# An antibody Fv against ribosome-binding factor A

The target, bacterial ribosome-binding factor A (residues unprefixed): MSNRVEKLNSEFKRYIAELLQKKVKDPRITEMYTILEVDCDKELTTAKVYVSVYSTDEQRAAQTFLAIKESEPLLRKEIGRSMHIRKVPQFVFIPDTTMKYAQKITELLNEISKD

The starting Fv (heavy chain H: and light chain L:, each numbered sequentially): VH: QVQLTESGPGLVAPSQSLSITCTVSGFSFTINDDHWVRQPPGKGLEWLVVIYFAGREYYNSALKSRLSISKDNSKSQVFLKMNSLQTDDTAMYYCARSYLLKYWGQGTTLTVSS VL: DIELTQSPATLSVTPGDSVSLSCRASQSIDLNLHWYQQKSHESPRLLIKYVDTLESGIPSRFSGSGSGTDFTLSINSVETEDFGMYFCQQSYDTTWTFGGGTKLEIK

Computed backbone of the complex, before any changes:
């Protein structure tokens, strides 16, 4: 992984976390979450964003994750404006595998993609 | 196939109450946000209310005192109640599901007339 | 409440024309503006999310632009199935509103 990509990953992680807190006004985000890691490909086409959601309620955790995932278009636009970069990768949100409800969230994502 | 179907009384006298049911089928997941939207004949869309999965409700400001929303997840039903009906409440009433109103019912017509 | 003003109220065009529909918000709503289409005797359909992101299945002749208070829906080379009503909707506030609509009709 190049030093440039590692720097971009760090910047994307910071901006995504900030924008979710300050710009995303989605009432479905009810549970605590953390942006763990961003892994952008060499061509800056896609970036994997690993998210952990902390909740005692499986369905609220899934709702929160889904809302974060569905904020991608807003996040991409705001990051492009804030970082002054021409090419912003598509962000692909992935539930952290150590997350209590990771399997349930993965099942929801699979059902949505079939439609 | 995802399907939303509204059912209501059709014709109601002024000052009475409206109760409309949205029955939902064909969804493969359980986390849903539900909205009601109405459209008077020949006019635009008016958003009425949402109930989010977590239970938060938000209402059209002008109609808040007359509206309520509830749901029964076990029956896959969403309910709209509106009190103190007037003739200008005559409209097509739609239920819609998912954030940003991705799925819509066919609508049900309410006529408020003496 | 956030008011959305759409213009023109009616737009008469011939198939093949390119058109732009305007939506203006009473205050900045950032990028929280969405577009819906409603054909005659049908339920509304979500077209565009967050200004310019096409919903799945929407033809590429539809596009959107704008930010803040001024937004535009563009249709490049209108087809006969595109005639109908177009509504903008804001999700900036917890209390959502629609614009008054623009009717796209055949000249």
């Amino acid at each position: 992984m190049s030093n440039r990509v590692e720097k971009l990953n760090s910047e994307f992680k910071r901006y995504i976390a900030e924008l979710l807190q300050k710009k995303v006004k989605d009432p479905r985000i009810t549970e605590m979450y953390t942006i763990l890691e961003v892994d952008c490909d060499k061509e800056l086409t896609t970036a994997k964003v690993y998210v952990s959601v902390y909740s005692t309620d499986e369905q609220r955790a899934a709702q929160t994750f889904l809302a974060i995932k569905e904020s991608e278009p807003l996040l991409r636009k705001e990051i492009g404006r804030s970082m002054h970069i021409r090419k912003v990768p598509q962000f692909v949100f992935i539930p952290d595998t150590t997350m209590k409800y990771a399997q349930k969230i993965t099942e929801l994502l699979n059902e949505i993609s079939k439609d | 196939q995802v399907q939303l179907t509204e059912s209501g009384p059709g014709l109601v006298a002024p000052s009475q109450s409206l109760s409309i049911t949205c029955t939902v089928s064909g969804f493969s997941f359980t986390i849903n946000d539900d909205h009601w939207v109405r459209q008077p004949p020949g006019k635009g869309l008016e958003w009425l209310v949402v109930i989010y999965f977590a239970g938060r409700e938000y209402y059209n400001s002008a109609l808040k005192s007359r509206l309520s929303i509830s749901k029964d997840n076990s029956k896959s039903q969403v309910f709209l109640k509106m009190n103190s009906l007037q003739t200008d409440d005559t409209a097509m009433y739609y239920c819609a599901r998912s954030y940003l109103l991705k799925y819509w019912g066919q609508g049900t017509t309410l006529t408020v007339s003496s | 409440d956030i008011e959305l003003t759409q213009s023109p109220a009616t737009l008469s065009v011939t198939p093949g024309d390119s058109v732009s529909l305007s939506c203006r918000a009473s205050q900045s709503i950032d990028l929280n503006l969405h577009w819906y289409q409603q054909k005659s005797h049908e339920s509304p359909r979500l077209l565009i999310k967050y200004v310019d992101t096409l919903e799945s299945g929407i033809p590429s002749r539809f596009s959107g632009s704008g930010s803040g208070t001024d937004f535009t829906l563009s249709i490049n080379s209108v087809e006969t199935e595109d005639f109908g009503m177009y509504f903008c909707q804001q999700s900036y506030d917890t209390t959502w509103t629609f614009g008054g609509g623009t009717k796209l009709e055949i000249k």

All structures and effects described here were computed, and none was measured in a laboratory.

## The Pro27 loop and the Leu74 helix

The first mutant, H:Y99F with L:Y50L, was predicted to weaken binding. H:Phe99 in CDR-H3 still rested on Asp26 and Arg28, whereas L:Leu50 in CDR-L2 kept Pro73 but no longer reached Leu74. A flat ring may have covered this helical patch better, although the missing hydroxyl at H:99 could also have mattered.

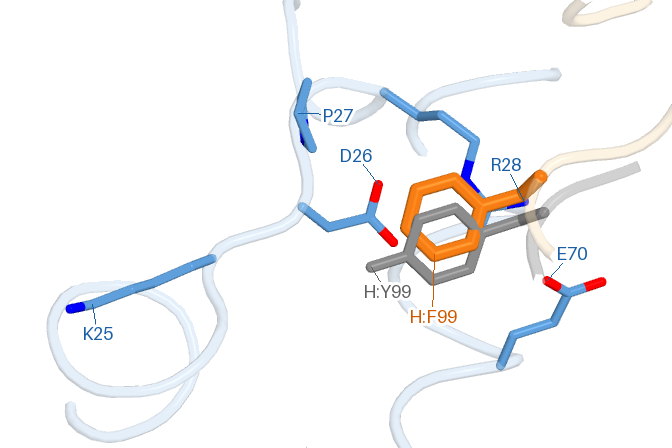
H:Y99F near target Asp26, Pro27 and Arg28, with the old side chain gray, the new one orange and target residues blue. The close-ups each come from a single predicted structure, whose polar contacts are dashed; the text counts only contacts that most of the models share.

H:Y52I with L:D52E was predicted to be beneficial, and became the template. H:Ile52 in CDR-H2 kept the tyrosine's contact with Arg28 but left Pro27, which H:Tyr99 picked up. L:Glu52 preserved the salt bridge to Lys77 and added packing against it, while L:Leu31 lost Leu74. Either substitution could have supplied the gain.

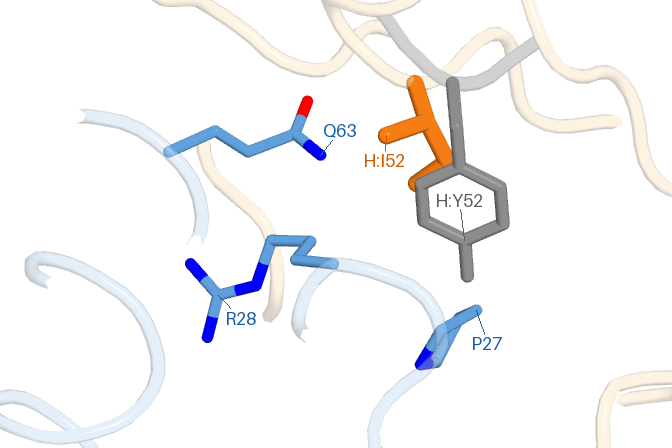
H:Y52I beside target Pro27 and Arg28.

A mutant combining H:A54P, L:N32Y and the reversion L:E52D was predicted to bind more tightly, and all three were carried forward. L:Asn32 in CDR-L1 had only grazed Leu74; the tyrosine lay against Leu74 and Lys25 and hydrogen-bonded to the backbone of Lys23 and Lys25. Linking helix and loop in this way was a plausible source of the gain, though it was not tested alone.

H:Pro54 gave up alanine's backbone hydrogen bond to Gln63, but H:Phe53 formed one. L:Asp52 held the salt bridge, L:Leu31 regained Leu74, and H:Ile52 left Arg28.

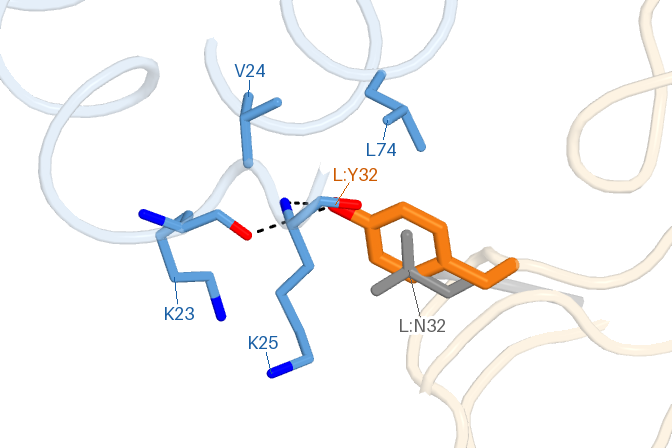
L:N32Y among target Lys23, Val24, Lys25 and Leu74.

H:F27L, H:Y58R and L:Y50F together were predicted to be neutral, so the template stayed. L:Phe50 covered both Pro73 and Leu74, suggesting that the ring mattered more than its hydroxyl. H:Arg58 lay on Pro27 as the tyrosine had. H:Leu27 newly reached Ser113 and Lys114, and H:Ile31 took over Leu108 and Ile112 from H:Phe29.

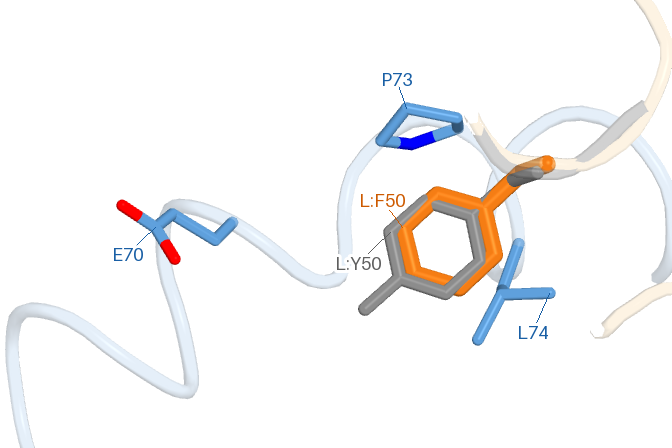
L:Y50F facing target Pro73 and Leu74.

## The C-terminal helix and Lys77

Pairing H:F29L with L:D52T was predicted to be deleterious. The leucine in CDR-H1 met Glu111 and Ile112 but lost the phenylalanine's contact with Leu108. Uncharged L:Thr52 could form no salt bridge and scarcely reached Lys77. Either loss might have accounted for the result.

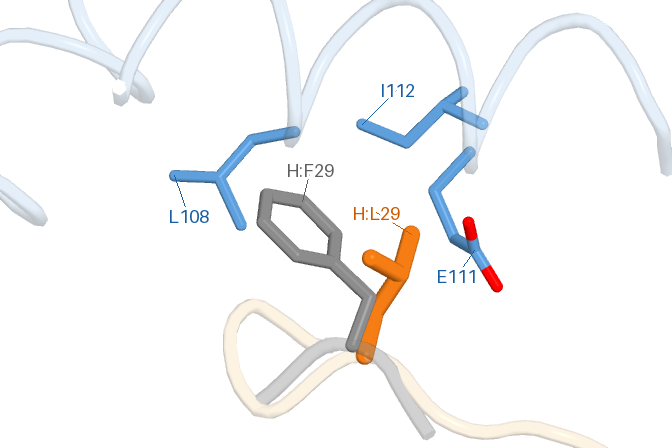
H:F29L beside target Leu108, Glu111 and Ile112.

The mutant carrying H:F27L, H:F29M and L:D52H was predicted to be tolerated, without displacing the template. H:Met29 had no lasting contact, and H:Leu27 only brushed Ile112. L:His52 lost the salt bridge but still packed against Lys77, and L:Asp30 no longer sat near the like charge of Glu78, which may have compensated. Neither H:Phe29 nor the salt bridge therefore appeared indispensable.

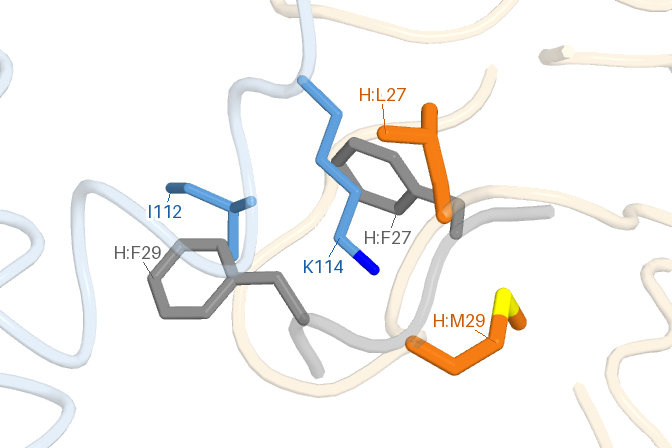
H:F29M and H:F27L near target Ile112 and Lys114, with the old binder laid onto the new pose.

## CDR-L1 and the Lys25 loop

H:S28I, H:I52K and L:Y32S were predicted to weaken binding severely. No reliable pose emerged, so the new contacts could not be read. In the template, H:Ser28 had skimmed Glu111, H:Ile52 had rested on Pro27, and L:Tyr32 had joined loop to helix. Serine was probably too short for that role, and lysine may have been unwelcome near Arg28.

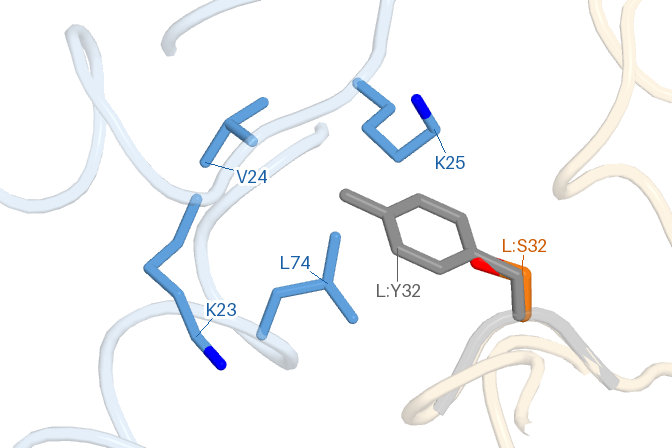
L:Y32S near target Lys23, Lys25 and Leu74, with the mutant laid onto the template's pose.

H:T30Q, L:L31V and L:Y92V were predicted to be highly damaging. H:Gln30 retained the hydrogen bond to Gln59, and L:Val31 still touched Leu74 and Lys77. The clear loss was in CDR-L3, where valine failed to replace the ring of L:Tyr92 against Lys25. An aromatic face suits the long aliphatic stem of lysine, so this may have contributed.

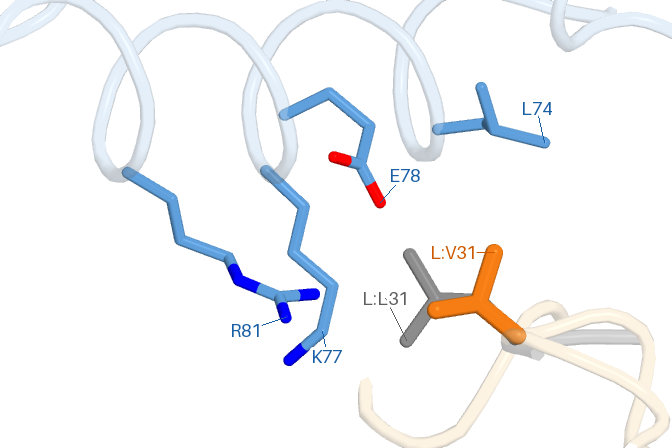
L:L31V beside target Leu74 and Lys77.

With H:G26D, L:L31V and L:Y32F, the Fv was predicted to bind far more weakly. L:Phe32 kept the packing on Lys25 and Leu74 but, lacking a hydroxyl, lost the hydrogen bonds to the target backbone. L:Val31 again kept its partners. H:Asp26, like the glycine, made no stable contact, yet H:Phe29 and H:Thr30 lost theirs. Both the missing hydroxyl and a disturbed CDR-H1 were possible causes.

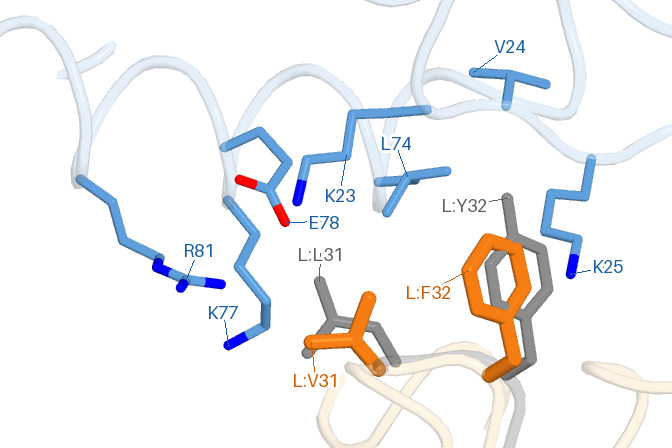
L:Y32F and L:L31V near target Lys23, Lys25, Leu74 and Lys77.

## CDR-H2 between Pro27 and Gln63

The combination of H:F29Y, H:R56Y and H:Y99F was predicted to be strongly deleterious. H:Tyr29 added Glu111 to its partners, and H:Phe99 still lay along Asp26, Pro27 and Arg28. H:Tyr56 lost arginine's hydrogen bond to the Pro27 backbone and only skimmed the target's Thr30 and Arg60. Leaving Pro27 may have been costly, but H:Y99F had now appeared in two mutants with weaker predicted binding, despite unchanged contacts.

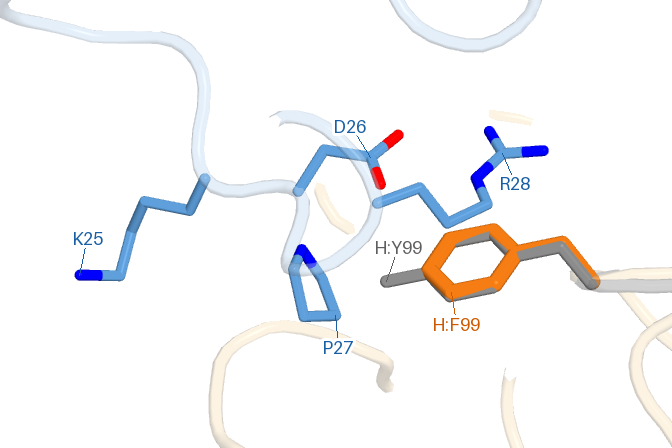
H:Y99F along target Asp26, Pro27 and Arg28.

H:P54S, H:R56I and L:L31A were predicted to have little net effect, and were not kept. H:Ile56 exchanged the hydrogen bond for packing on Pro27, so that bond seemed replaceable. H:Ser54 bonded through its backbone to Arg60, while H:Phe53 lost its bond to Gln63. L:Ala31 kept Lys77 but not Leu74. Since alanine was tolerated here, reduced size alone could hardly explain the L:Val31 mutants; valine's branching or the accompanying substitutions might.

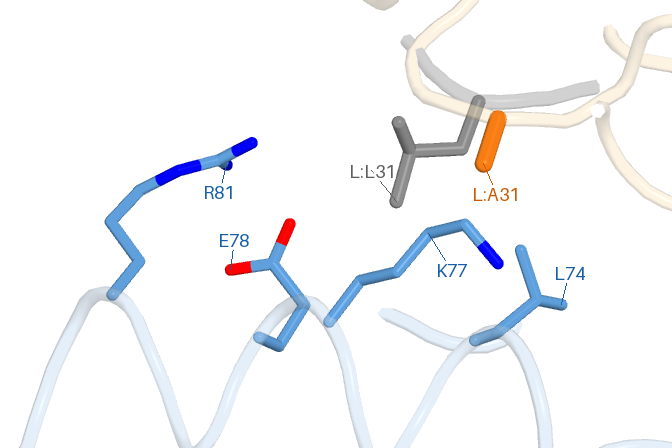
L:L31A beside target Leu74 and Lys77.

Introducing H:I52F and H:P54A was likewise predicted to be neutral, leaving the template unchanged. Phenylalanine rested on Pro27 as isoleucine had. Alanine restored a backbone NH, and hydrogen bonds from H:54 to Arg60 and Gln63 replaced the one from H:Phe53. Proline thus seemed unnecessary, which pointed indirectly to L:Tyr32 as the source of the earlier gain.

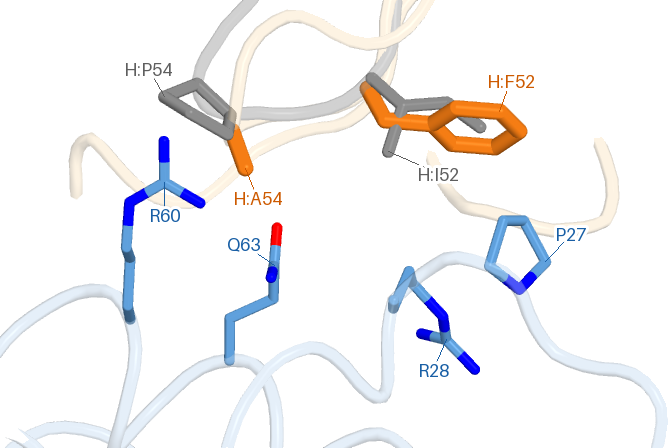
H:I52F and H:P54A near target Pro27, Arg28, Arg60 and Gln63.

Binding was predicted to weaken with H:F53H, L:Y32Q and L:Y92I. H:His53 kept the phenylalanine's contacts and added a hydrogen bond to Gln59. L:Gln32, however, lost the backbone hydrogen bonds and only grazed Val24 and Leu74, while L:Ile92 left Lys25. Removing both rings from Lys25 probably outweighed the new bond.

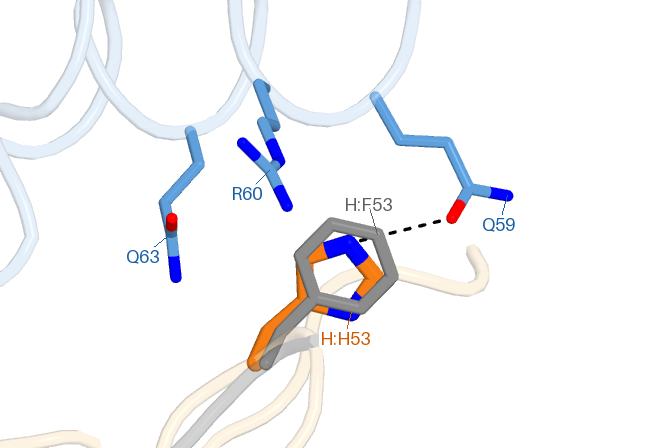
H:F53H beside target Gln59 and Gln63.

H:P54T with H:Y58F was predicted to be very damaging. H:Thr54 made only glancing contact with the target's Thr30 and Arg60, and H:Phe58 stayed on Pro27. H:Phe53 shifted toward Arg28 and Arg60, losing Gln59 and its hydrogen bond to Gln63. Unlike alanine or serine, the branched threonine supplied no replacement bond and may have distorted the loop.

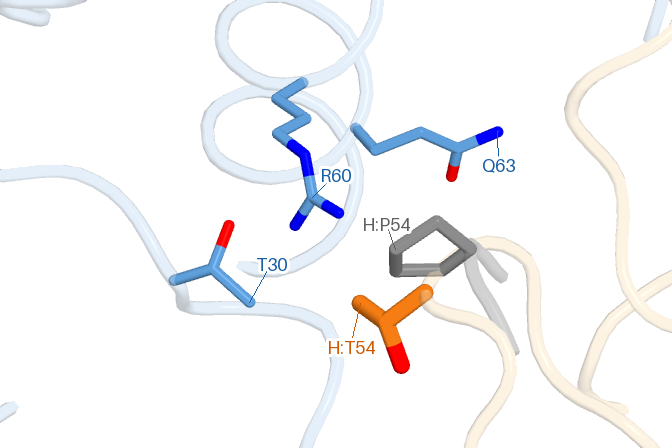
H:P54T near target Thr30, Arg60 and Gln63.

The mutant with H:I52Y and H:Y58F was predicted to bind more weakly. The restored H:Tyr52 touched Arg28 as well as Pro27, while H:Phe58 made only faint contact with Pro27. Since phenylalanine at H:52 and arginine at H:58 had been tolerated, a hydroxyl may have been unfavorable at the former, or a polar tip useful at the latter. The contacts did not distinguish these possibilities.

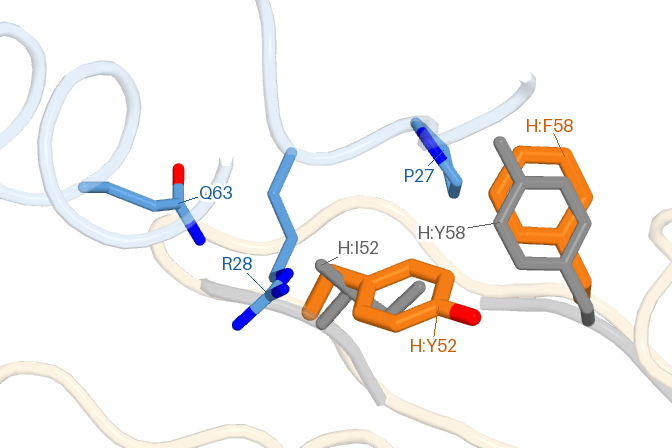
H:I52Y and H:Y58F beside target Pro27 and Arg28.

## The interface as a whole

The best design was the third mutant, which differed from the start by H:Y52I, H:A54P and L:N32Y. It was predicted to bind far more tightly than the starting Fv, with a confidently modelled interface.

Its sequence: VH: QVQLTESGPGLVAPSQSLSITCTVSGFSFTINDDHWVRQPPGKGLEWLVVIIFPGREYYNSALKSRLSISKDNSKSQVFLKMNSLQTDDTAMYYCARSYLLKYWGQGTTLTVSS VL: DIELTQSPATLSVTPGDSVSLSCRASQSIDLYLHWYQQKSHESPRLLIKYVDTLESGIPSRFSGSGSGTDFTLSINSVETEDFGMYFCQQSYDTTWTFGGGTKLEIK

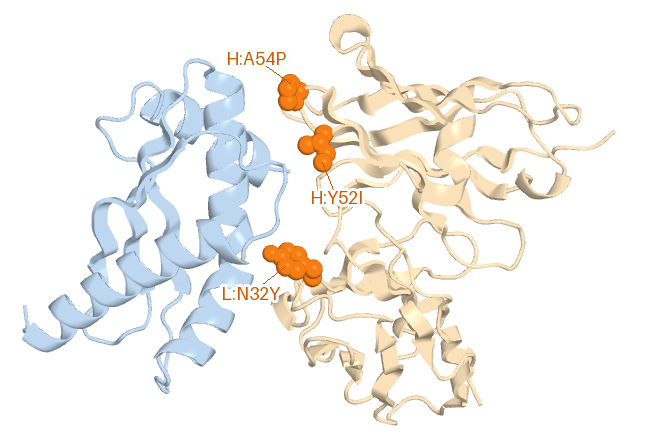
The final complex, with the target pale blue, the binder pale orange and side chains that differ from the start as orange spheres.

Because substitutions always came in groups, the preferences at single positions remained inferences. The predictions most consistently favored tyrosine at L:32, with its ring on Lys25 and Leu74 and hydrogen bonds to the loop backbone. Around it they favored tyrosines at L:92 against Lys25 and H:99 along Asp26 to Arg28, an aromatic ring at L:50 over Pro73 and Leu74, and an acid or histidine at L:52 against Lys77.

In CDR-H2, they favored isoleucine or phenylalanine at H:52, arginine or isoleucine at H:56, and tyrosine or arginine at H:58, all in contact with Pro27. Proline, alanine or serine at H:54 each allowed a backbone hydrogen bond to the Gln63 helix, against which H:Phe53 packed. The contact of H:Phe29 with the C-terminal helix appeared more dispensable.

The predictions argued against replacing L:Tyr32, L:Tyr92 or H:Tyr99, and against valine at L:31, threonine at H:54 and phenylalanine at H:58. Above all, they favored keeping the target's loop from Lys23 to Arg28 covered by rings and held by hydrogen bonds to its backbone.